# Shaping a nanobody against a bacterial damage-inducible protein

The nanobody covers a mostly helical surface of its target, a bacterial damage-inducible protein. Together with a nearby strand and loop, the helices present a mixture of aromatic, aliphatic, polar and charged side chains.

Target sequence: MNLYYTTQFKKDYKKIKKQNKDLNKLQDVIDILFNNIELNPKHNDHPLSGEWKGHRDCHIEPDWILIYRRTSDELILERTGSHSDLFK

Starting nanobody: EVQLVESGGGVVQPGGSLRLSCAASGFTLSIHNMSWVRQAPGKGPEWVSSITGLLGDTLYADSVKGRFTISRDNSKNTLYLQMNSLRPEDTALYYCAKEGSRGKLFDYSSQGTLVTVSS

In silico complex, binder last:
């Protein structure tokens, strides 16, 4: 399994870090996804439609989401942040 | 299961170069804080270098600045230490370590690879 992340994900990550969010929570979710393990239902992992068709949304916290795509060989991290930051 | 497997150690003359590798499995190396640590014979562990989280900021002990370079390759989930201008005092067992979650300094480390710098 290979991990990729976009330039925009890196910018989102910097913002989350400046907000003093607990980065360990994000790291834990990414590691679970990297090992091809099913997320605990509390993360509300679900597919996206529209512009993000083929991608998934999971919740690190209720208003902290990770947009990603996973294949058998790749995990691609696209965006992370609040609903208002990501869906406007 | 988390594993860290290092390679690249050996015997070199002063002024020589070596590249250490540390392959990770069971976690995504490129989003965690990773370090190289060394332990010379008869001494305690000495931190050498770190690469921090996804942003990838690098830090070095004063004793290795300008000579050693830490790096990583996300596609191979592998950490590297390029060691140049090696000195006899760099002789040590080198290992890589993953920073632990919340209050842990390191939660996993490799077995270590011996680097000997002697004429």
């Amino acid at each position: 399994m290979n991990l990729y992340y976009t330039t925009q994900f890196k910018k989102d990550y910097k913002k989350i870090k400046k907000q003093n969010k607990d980065l360990n929570k994000l790291q834990d979710v990414i590691d679970i996804l990297f090992n091809n393990i099913e997320l605990n239902p509390k993360h509300n992992d679900h597919p996206l439609s529209g512009e993000w068709k083929g991608h998934r949304d999971c919740h690190i916290e209720p208003d902290w989401i990770l947009i990603y795509r996973r294949t058998s060989d790749e995990l691609i991290l696209e965006r992370t942040g609040s609903h208002s930051d990501l869906f406007k | 299961e988390v594993q860290l497997v290092e390679s690249g150690g050996g015997v070199v003359q002063p002024g020589g170069s070596l590249r250490l590798s540390c392959a990770a499995s069971g976690f995504t190396l490129s989003i965690h804080n990773m370090s190289w640590v060394r332990q010379a014979p008869g001494k305690g562990p000495e931190w050498v270098s770190s690469i921090t989280g996804l942003l990838g900021d690098t830090l070095y002990a004063d004793s290795v600045k300008g000579r050693f370079t830490i790096s990583r390759d996300n596609s191979k989930n592998t950490l590297y230490l390029q060691m140049n201008s090696l000195r006899p005092e760099d002789t040590a067992l080198y290992y890589c370590a993953k920073e632990g979650s919340r209050g842990k300094l390191f939660d996993y480390s490799s077995q270590g690879t011996l680097v000997t710098v002697s004429s």

Every structure and every change in binding described here is a computed prediction, not a measurement. Each variant is made from the working design, the best so far, and compared with it. Residues are numbered sequentially along each chain, not by an antibody scheme, and CDR1, CDR2 and CDR3 are the binder's variable loops.

## 1. H32K

Binder H32 lies in CDR1, and its contacts are unknown because the starting design has no reliable placement on the target. What happens when lysine replaces it?

Prediction: The variant ranks lower than the start, which remains the working design. Its placement is also uncertain, so contacts cannot explain the drop.

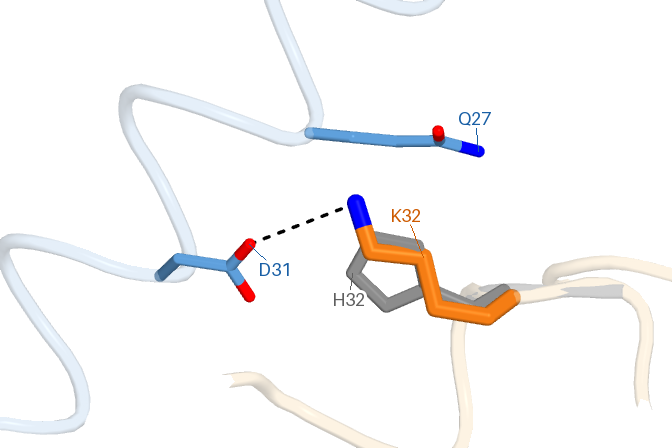
H32K beside target Q27 and D31, with the old side chain in gray, the new one in orange and target residues in blue. In every panel, a dashed line is a polar contact in that particular model; the discussion ignores those that don't recur across predictions.

## 2. L55G

Binder L55, in CDR2, likewise has no contacts that can be trusted. How does the design fare with glycine, which removes the side chain?

Prediction: It scores below the working design, and leucine stays. The binder still has no settled position, leaving the cause unclear.

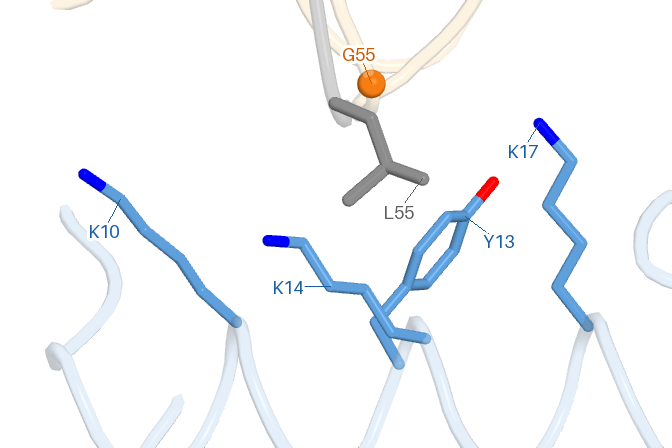
L55G with target K10, Y13, K14 and K17.

## 3. H32N

The partners of binder H32 are still undefined. What does the smaller, neutral asparagine do here?

Prediction: H32N ranks lower and is set aside. No dependable complex emerges to show why histidine is preferred to either lysine or asparagine.

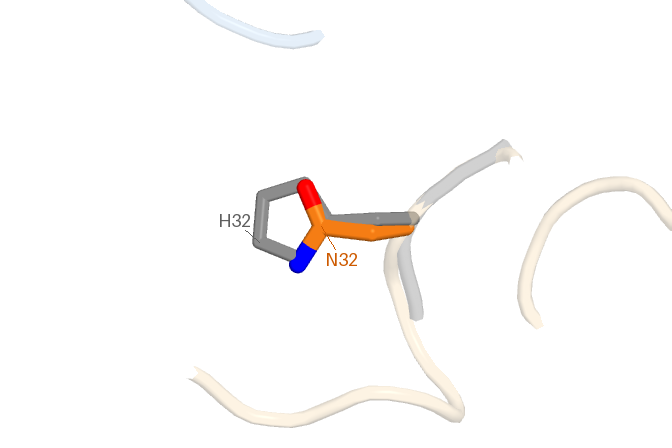
H32N, with the old binder laid onto the new pose and no target residue close enough to draw.

## 4. L55F

Binder L55 is aliphatic and has no established partner. How does an aromatic phenylalanine compare?

Prediction: L55F scores far above the start and becomes the working design. The binder now takes a well-defined position, with F55 resting against target Y5, F9, K10 and Y13. Its broad, flat ring probably suits these aromatic neighbours and the hydrocarbon stem of the lysine.

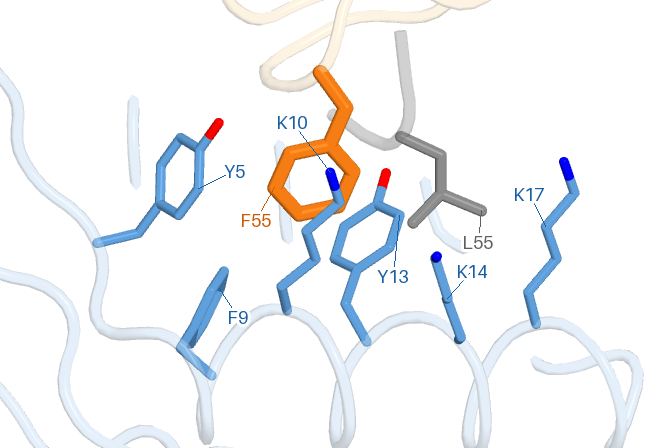
L55F among target Y5, F9, K10, Y13, K14 and K17.

## 5. F55V

Binder F55 touches target Y5, F9, K10 and Y13. What follows from a change to valine, which is also hydrophobic but short and branched?

Prediction: The variant ranks far lower, so F55 is kept. The binder's placement becomes uncertain again, which suggests that valine is too short to span the aromatic patch and offers nothing in exchange.

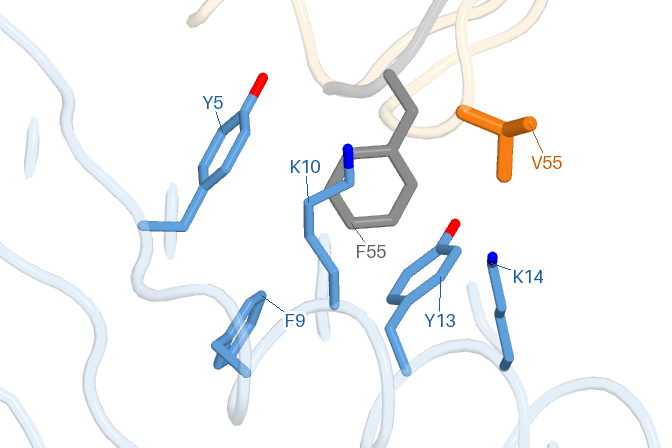
F55V with target Y5, F9, K10, Y13 and K14.

## 6. F55D

What if binder F55, lying against that same patch, becomes a negatively charged aspartate?

Prediction: The two designs score about level, and the working design keeps F55. D55 holds on to target Y13 and forms a salt bridge with target K17. Binder D57 also pairs with K17, while the binder's G53 backbone and E99 gain hydrogen bonds to target Y13 and N24, respectively. Binder T28 loses its hydrogen bond to target N35. The new polar contacts appear to make up for the lost ring.

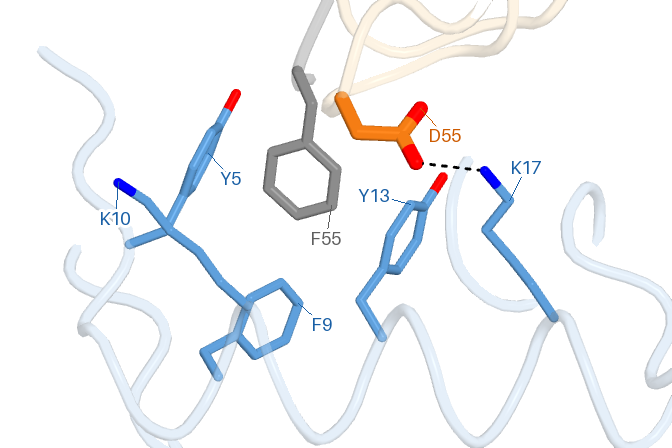
F55D with target Y5, F9, K10, Y13 and K17.

## 7. G53S

Binder G53, in CDR2, only grazes target Q27. What is the effect of giving it serine's small polar side chain?

Prediction: G53S falls far below the working design and is dropped. The complex is no longer reliably defined. The loop may need glycine's small size or its unusual backbone angles, though no contacts confirm this.

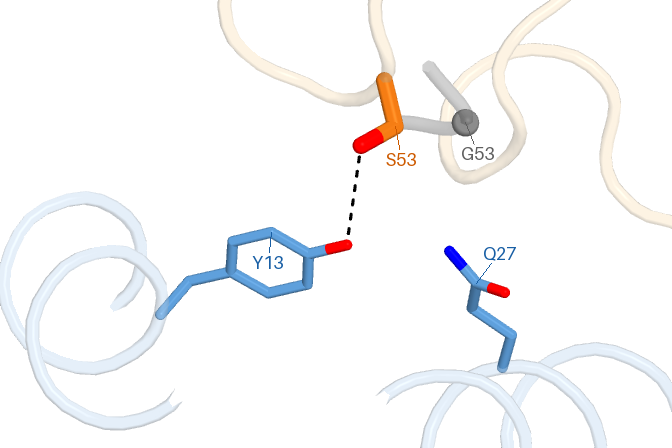
G53S near target Y13 and Q27.

## 8. R102G

In CDR3, binder R102 makes a backbone hydrogen bond to target D22. How does the design respond to glycine here?

Prediction: It ranks higher, and R102G joins L55F in the working design. The backbone bond survives, and neighbouring binder S101 now settles against target N24 and K25 and hydrogen-bonds to target D28. Shedding the long side chain probably lets the loop fit closer to the helix.

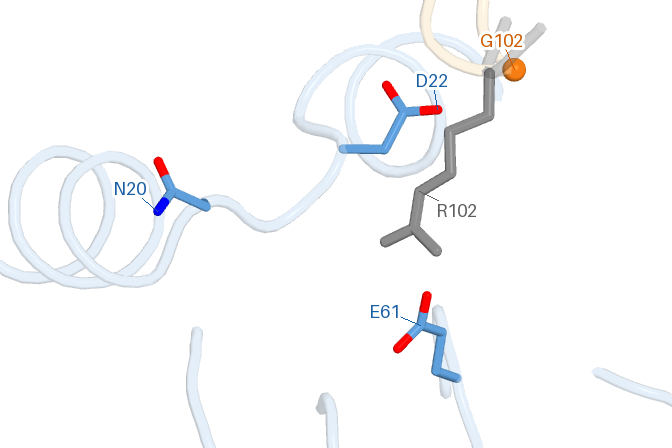
R102G with target N20, D22 and E61.

## 9. F55G

With CDR3 changed, binder F55 still meets target Y5, F9, K10 and Y13. What does glycine do at this position?

Prediction: This variant scores far below the working design, which stays as it is. The binder has no trustworthy placement, consistent with position 55 needing a side chain that can anchor it to the target.

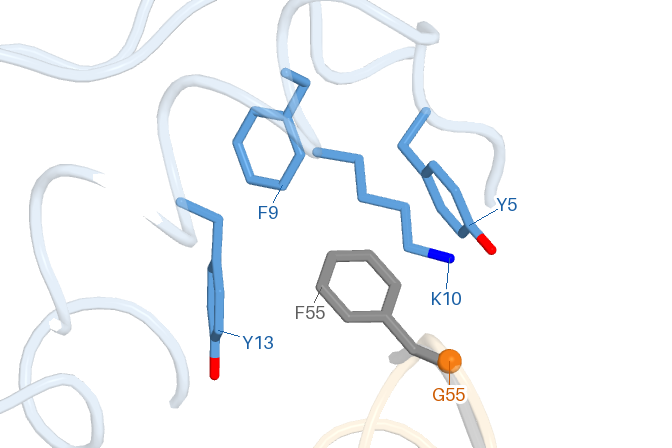
F55G, with the variant laid onto the earlier design's pose beside target Y5, F9, K10 and Y13.

## 10. K98Y

Binder K98, at the base of CDR3, makes only glancing contact with target D28. How does tyrosine fare in its place?

Prediction: K98Y ranks far lower, and lysine is retained. Y98 finds no consistent partner on the target, and binder S101 loses its packing against target N24 and K25. The ring may shift CDR3, and removing a positive charge near the acidic D28 may add to the cost.

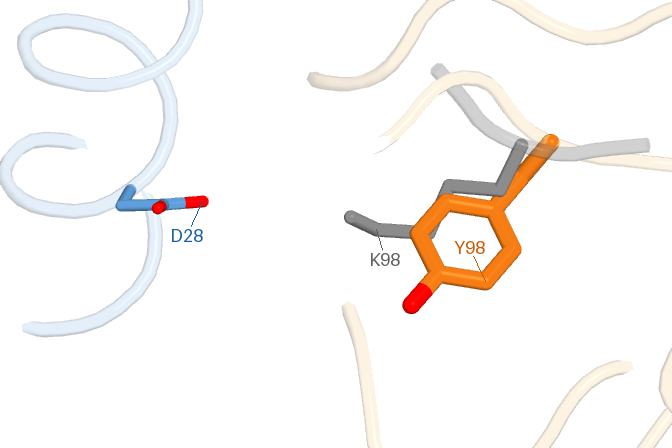
K98Y next to target D28.

## 11. F55L

Binder F55 spans target Y5, F9, K10 and Y13. What happens if the starting leucine returns, now alongside G102?

Prediction: Leucine scores far below phenylalanine and is not carried forward. L55 reaches target Y5 and Y13 but misses F9 and K10. Hydrophobic character alone seems insufficient when only part of the patch is covered.

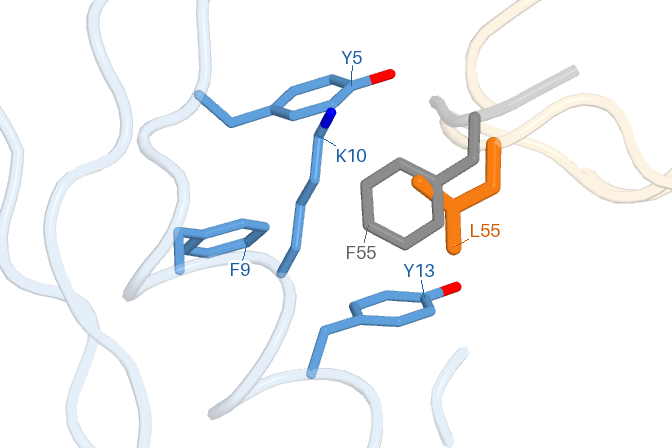
F55L with target Y5, F9, K10 and Y13.

## 12. T52S

Binder T52, near the start of CDR2, has no persistent contact with the target. What comes of serine, which keeps the hydroxyl and lacks the methyl group?

Prediction: The variant scores above the working design and replaces it, giving T52S + L55F + R102G. S52 has no lasting target contact either, so contacts do not explain the gain. An indirect effect on the loop carrying binder L54 and F55 is possible.

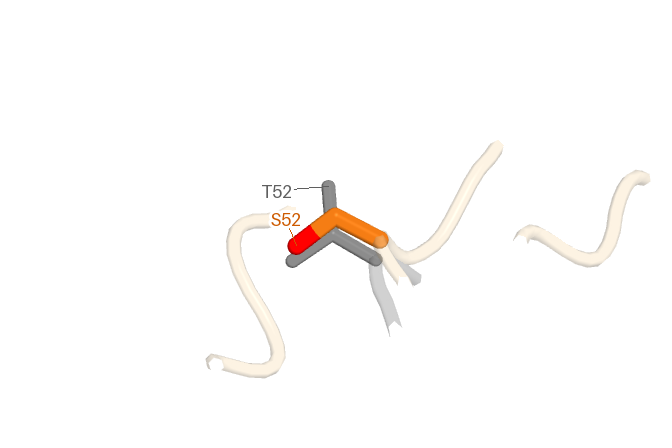
T52S, with no target residue near enough to be drawn.

## 13. T28H

In CDR1, binder T28 hydrogen-bonds to target D31 and N35, adds a backbone bond to D31 and leans on target F34. How does histidine, larger but also polar, compare?

Prediction: T28H ranks far lower, so threonine stays. H28 keeps all those interactions and even adds packing against target D31, so the contacts do not account for the loss. The bulkier ring may make the same bonds with poorer geometry.

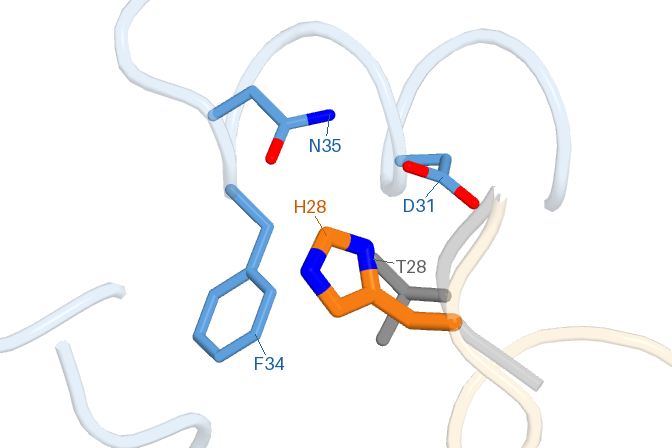
T28H with target D31, F34 and N35.

## 14. T28W

What about tryptophan in place of binder T28, where it meets target D31, F34 and N35?

Prediction: The result is far below the working design, and T28 again remains. W28 lies against the same residues, keeping the backbone bond to D31 and the hydrogen bond to N35. The other hydrogen bond to D31 disappears, and binder L54 loses touch with target I30. Taken with T28H, this suggests that bulk here disturbs the way the binder sits.

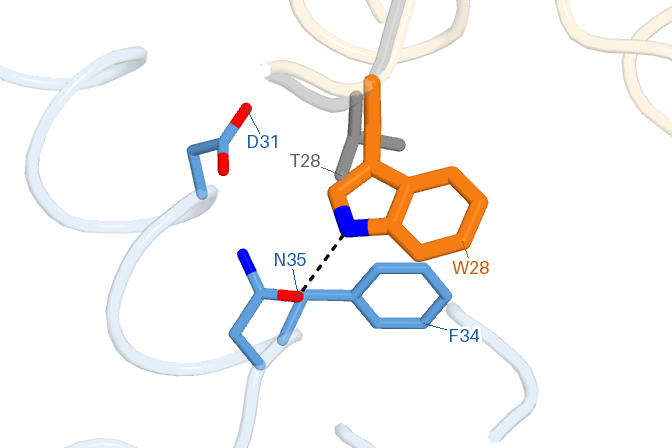
T28W with target D31, F34 and N35.

## 15. F55D with S52 and G102

Binder F55 still contacts target Y5, F9, K10 and Y13. How does aspartate compare now that the working design also carries T52S + R102G?

Prediction: This time it ranks lower, and F55 is kept. D55 again touches target Y13 and forms a salt bridge with K17. Binder S52 gains a hydrogen bond to target K17, the binder's G53 backbone bonds to target Y13, and binder L54 meets target F9. This polar arrangement apparently no longer matches the ring, but the difference from variant 6 cannot be assigned to either intervening edit alone.

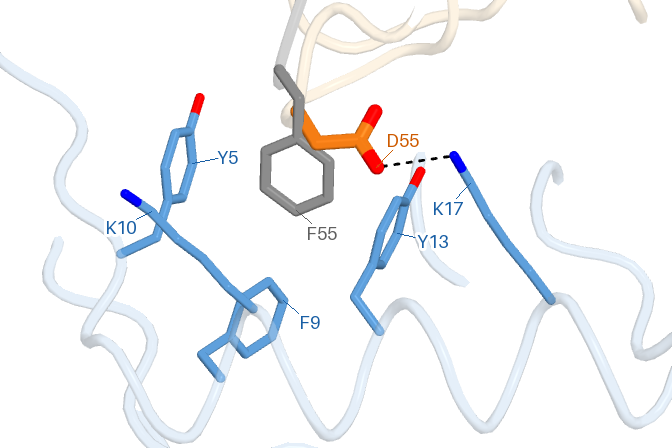
F55D beside target Y5, F9, K10, Y13 and K17.

## 16. D57E

Binder D57, in CDR2, has no regular partner on the target. What does glutamate do, carrying the same charge on a longer arm?

Prediction: The ranking is essentially unchanged, and the working design keeps D57. E57 just brushes target K10, while binder E99 loses its hydrogen bond to target N24. The extra reach seems to bring no net benefit.

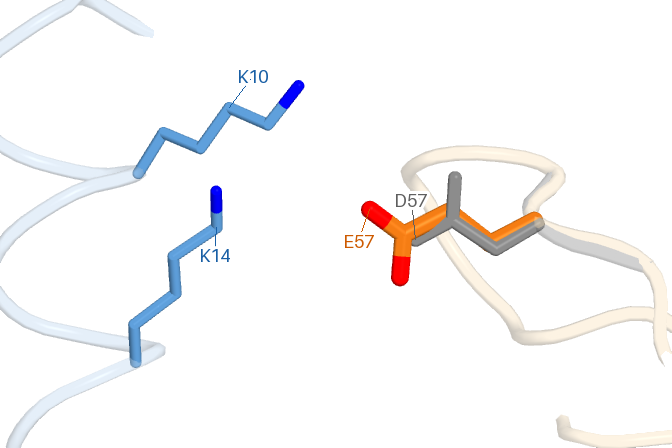
D57E near target K10 and K14.

## The final design

The best design overall carries T52S + L55F + R102G. It ranks far higher than the start, and its interface is predicted with confidence.

Final sequence: EVQLVESGGGVVQPGGSLRLSCAASGFTLSIHNMSWVRQAPGKGPEWVSSISGLFGDTLYADSVKGRFTISRDNSKNTLYLQMNSLRPEDTALYYCAKEGSGGKLFDYSSQGTLVTVSS

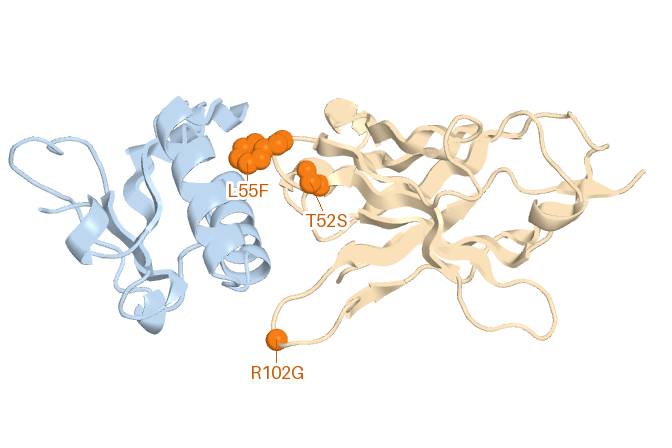
The whole final complex, with the target in pale blue, the binder in pale orange and the side chains that differ from the start as orange spheres.

## What this target wants from a binder

The predictions favor phenylalanine at binder position 55, covering target Y5, F9, K10 and Y13, with binder L54 beside it against target Y13 and I30. Leucine, valine and glycine at 55 all rank far lower. Aspartate offers an alternative through target K17, but at best it draws level.

In CDR1, they favor a compact, hydrogen-bonding threonine at 28, facing target D31, F34 and N35. Binder I31 supplies hydrophobic packing against target L3, Q27, I30, D31 and F34, while binder H32 and N33 hydrogen-bond to target D31 and Q27, respectively. The case for I31, N33 and L54 rests on modelled contacts alone, and H32 is compared with alternatives only in the poorly placed starting design.

In CDR3, they favor glycine over arginine at 102, where the backbone bonds to target D22. Binder E99 and the G100 backbone bond to target N24, and the small, polar binder S101 fits against target N24, K25 and D28.

Positions with little direct contact matter too, with serine preferred at binder 52, glycine at 53 and lysine at 98. On these predictions, the binder edits to avoid are bulky rings at 28 or 98, even a small side chain such as serine at 53, and an aliphatic residue or glycine in place of the ring at 55.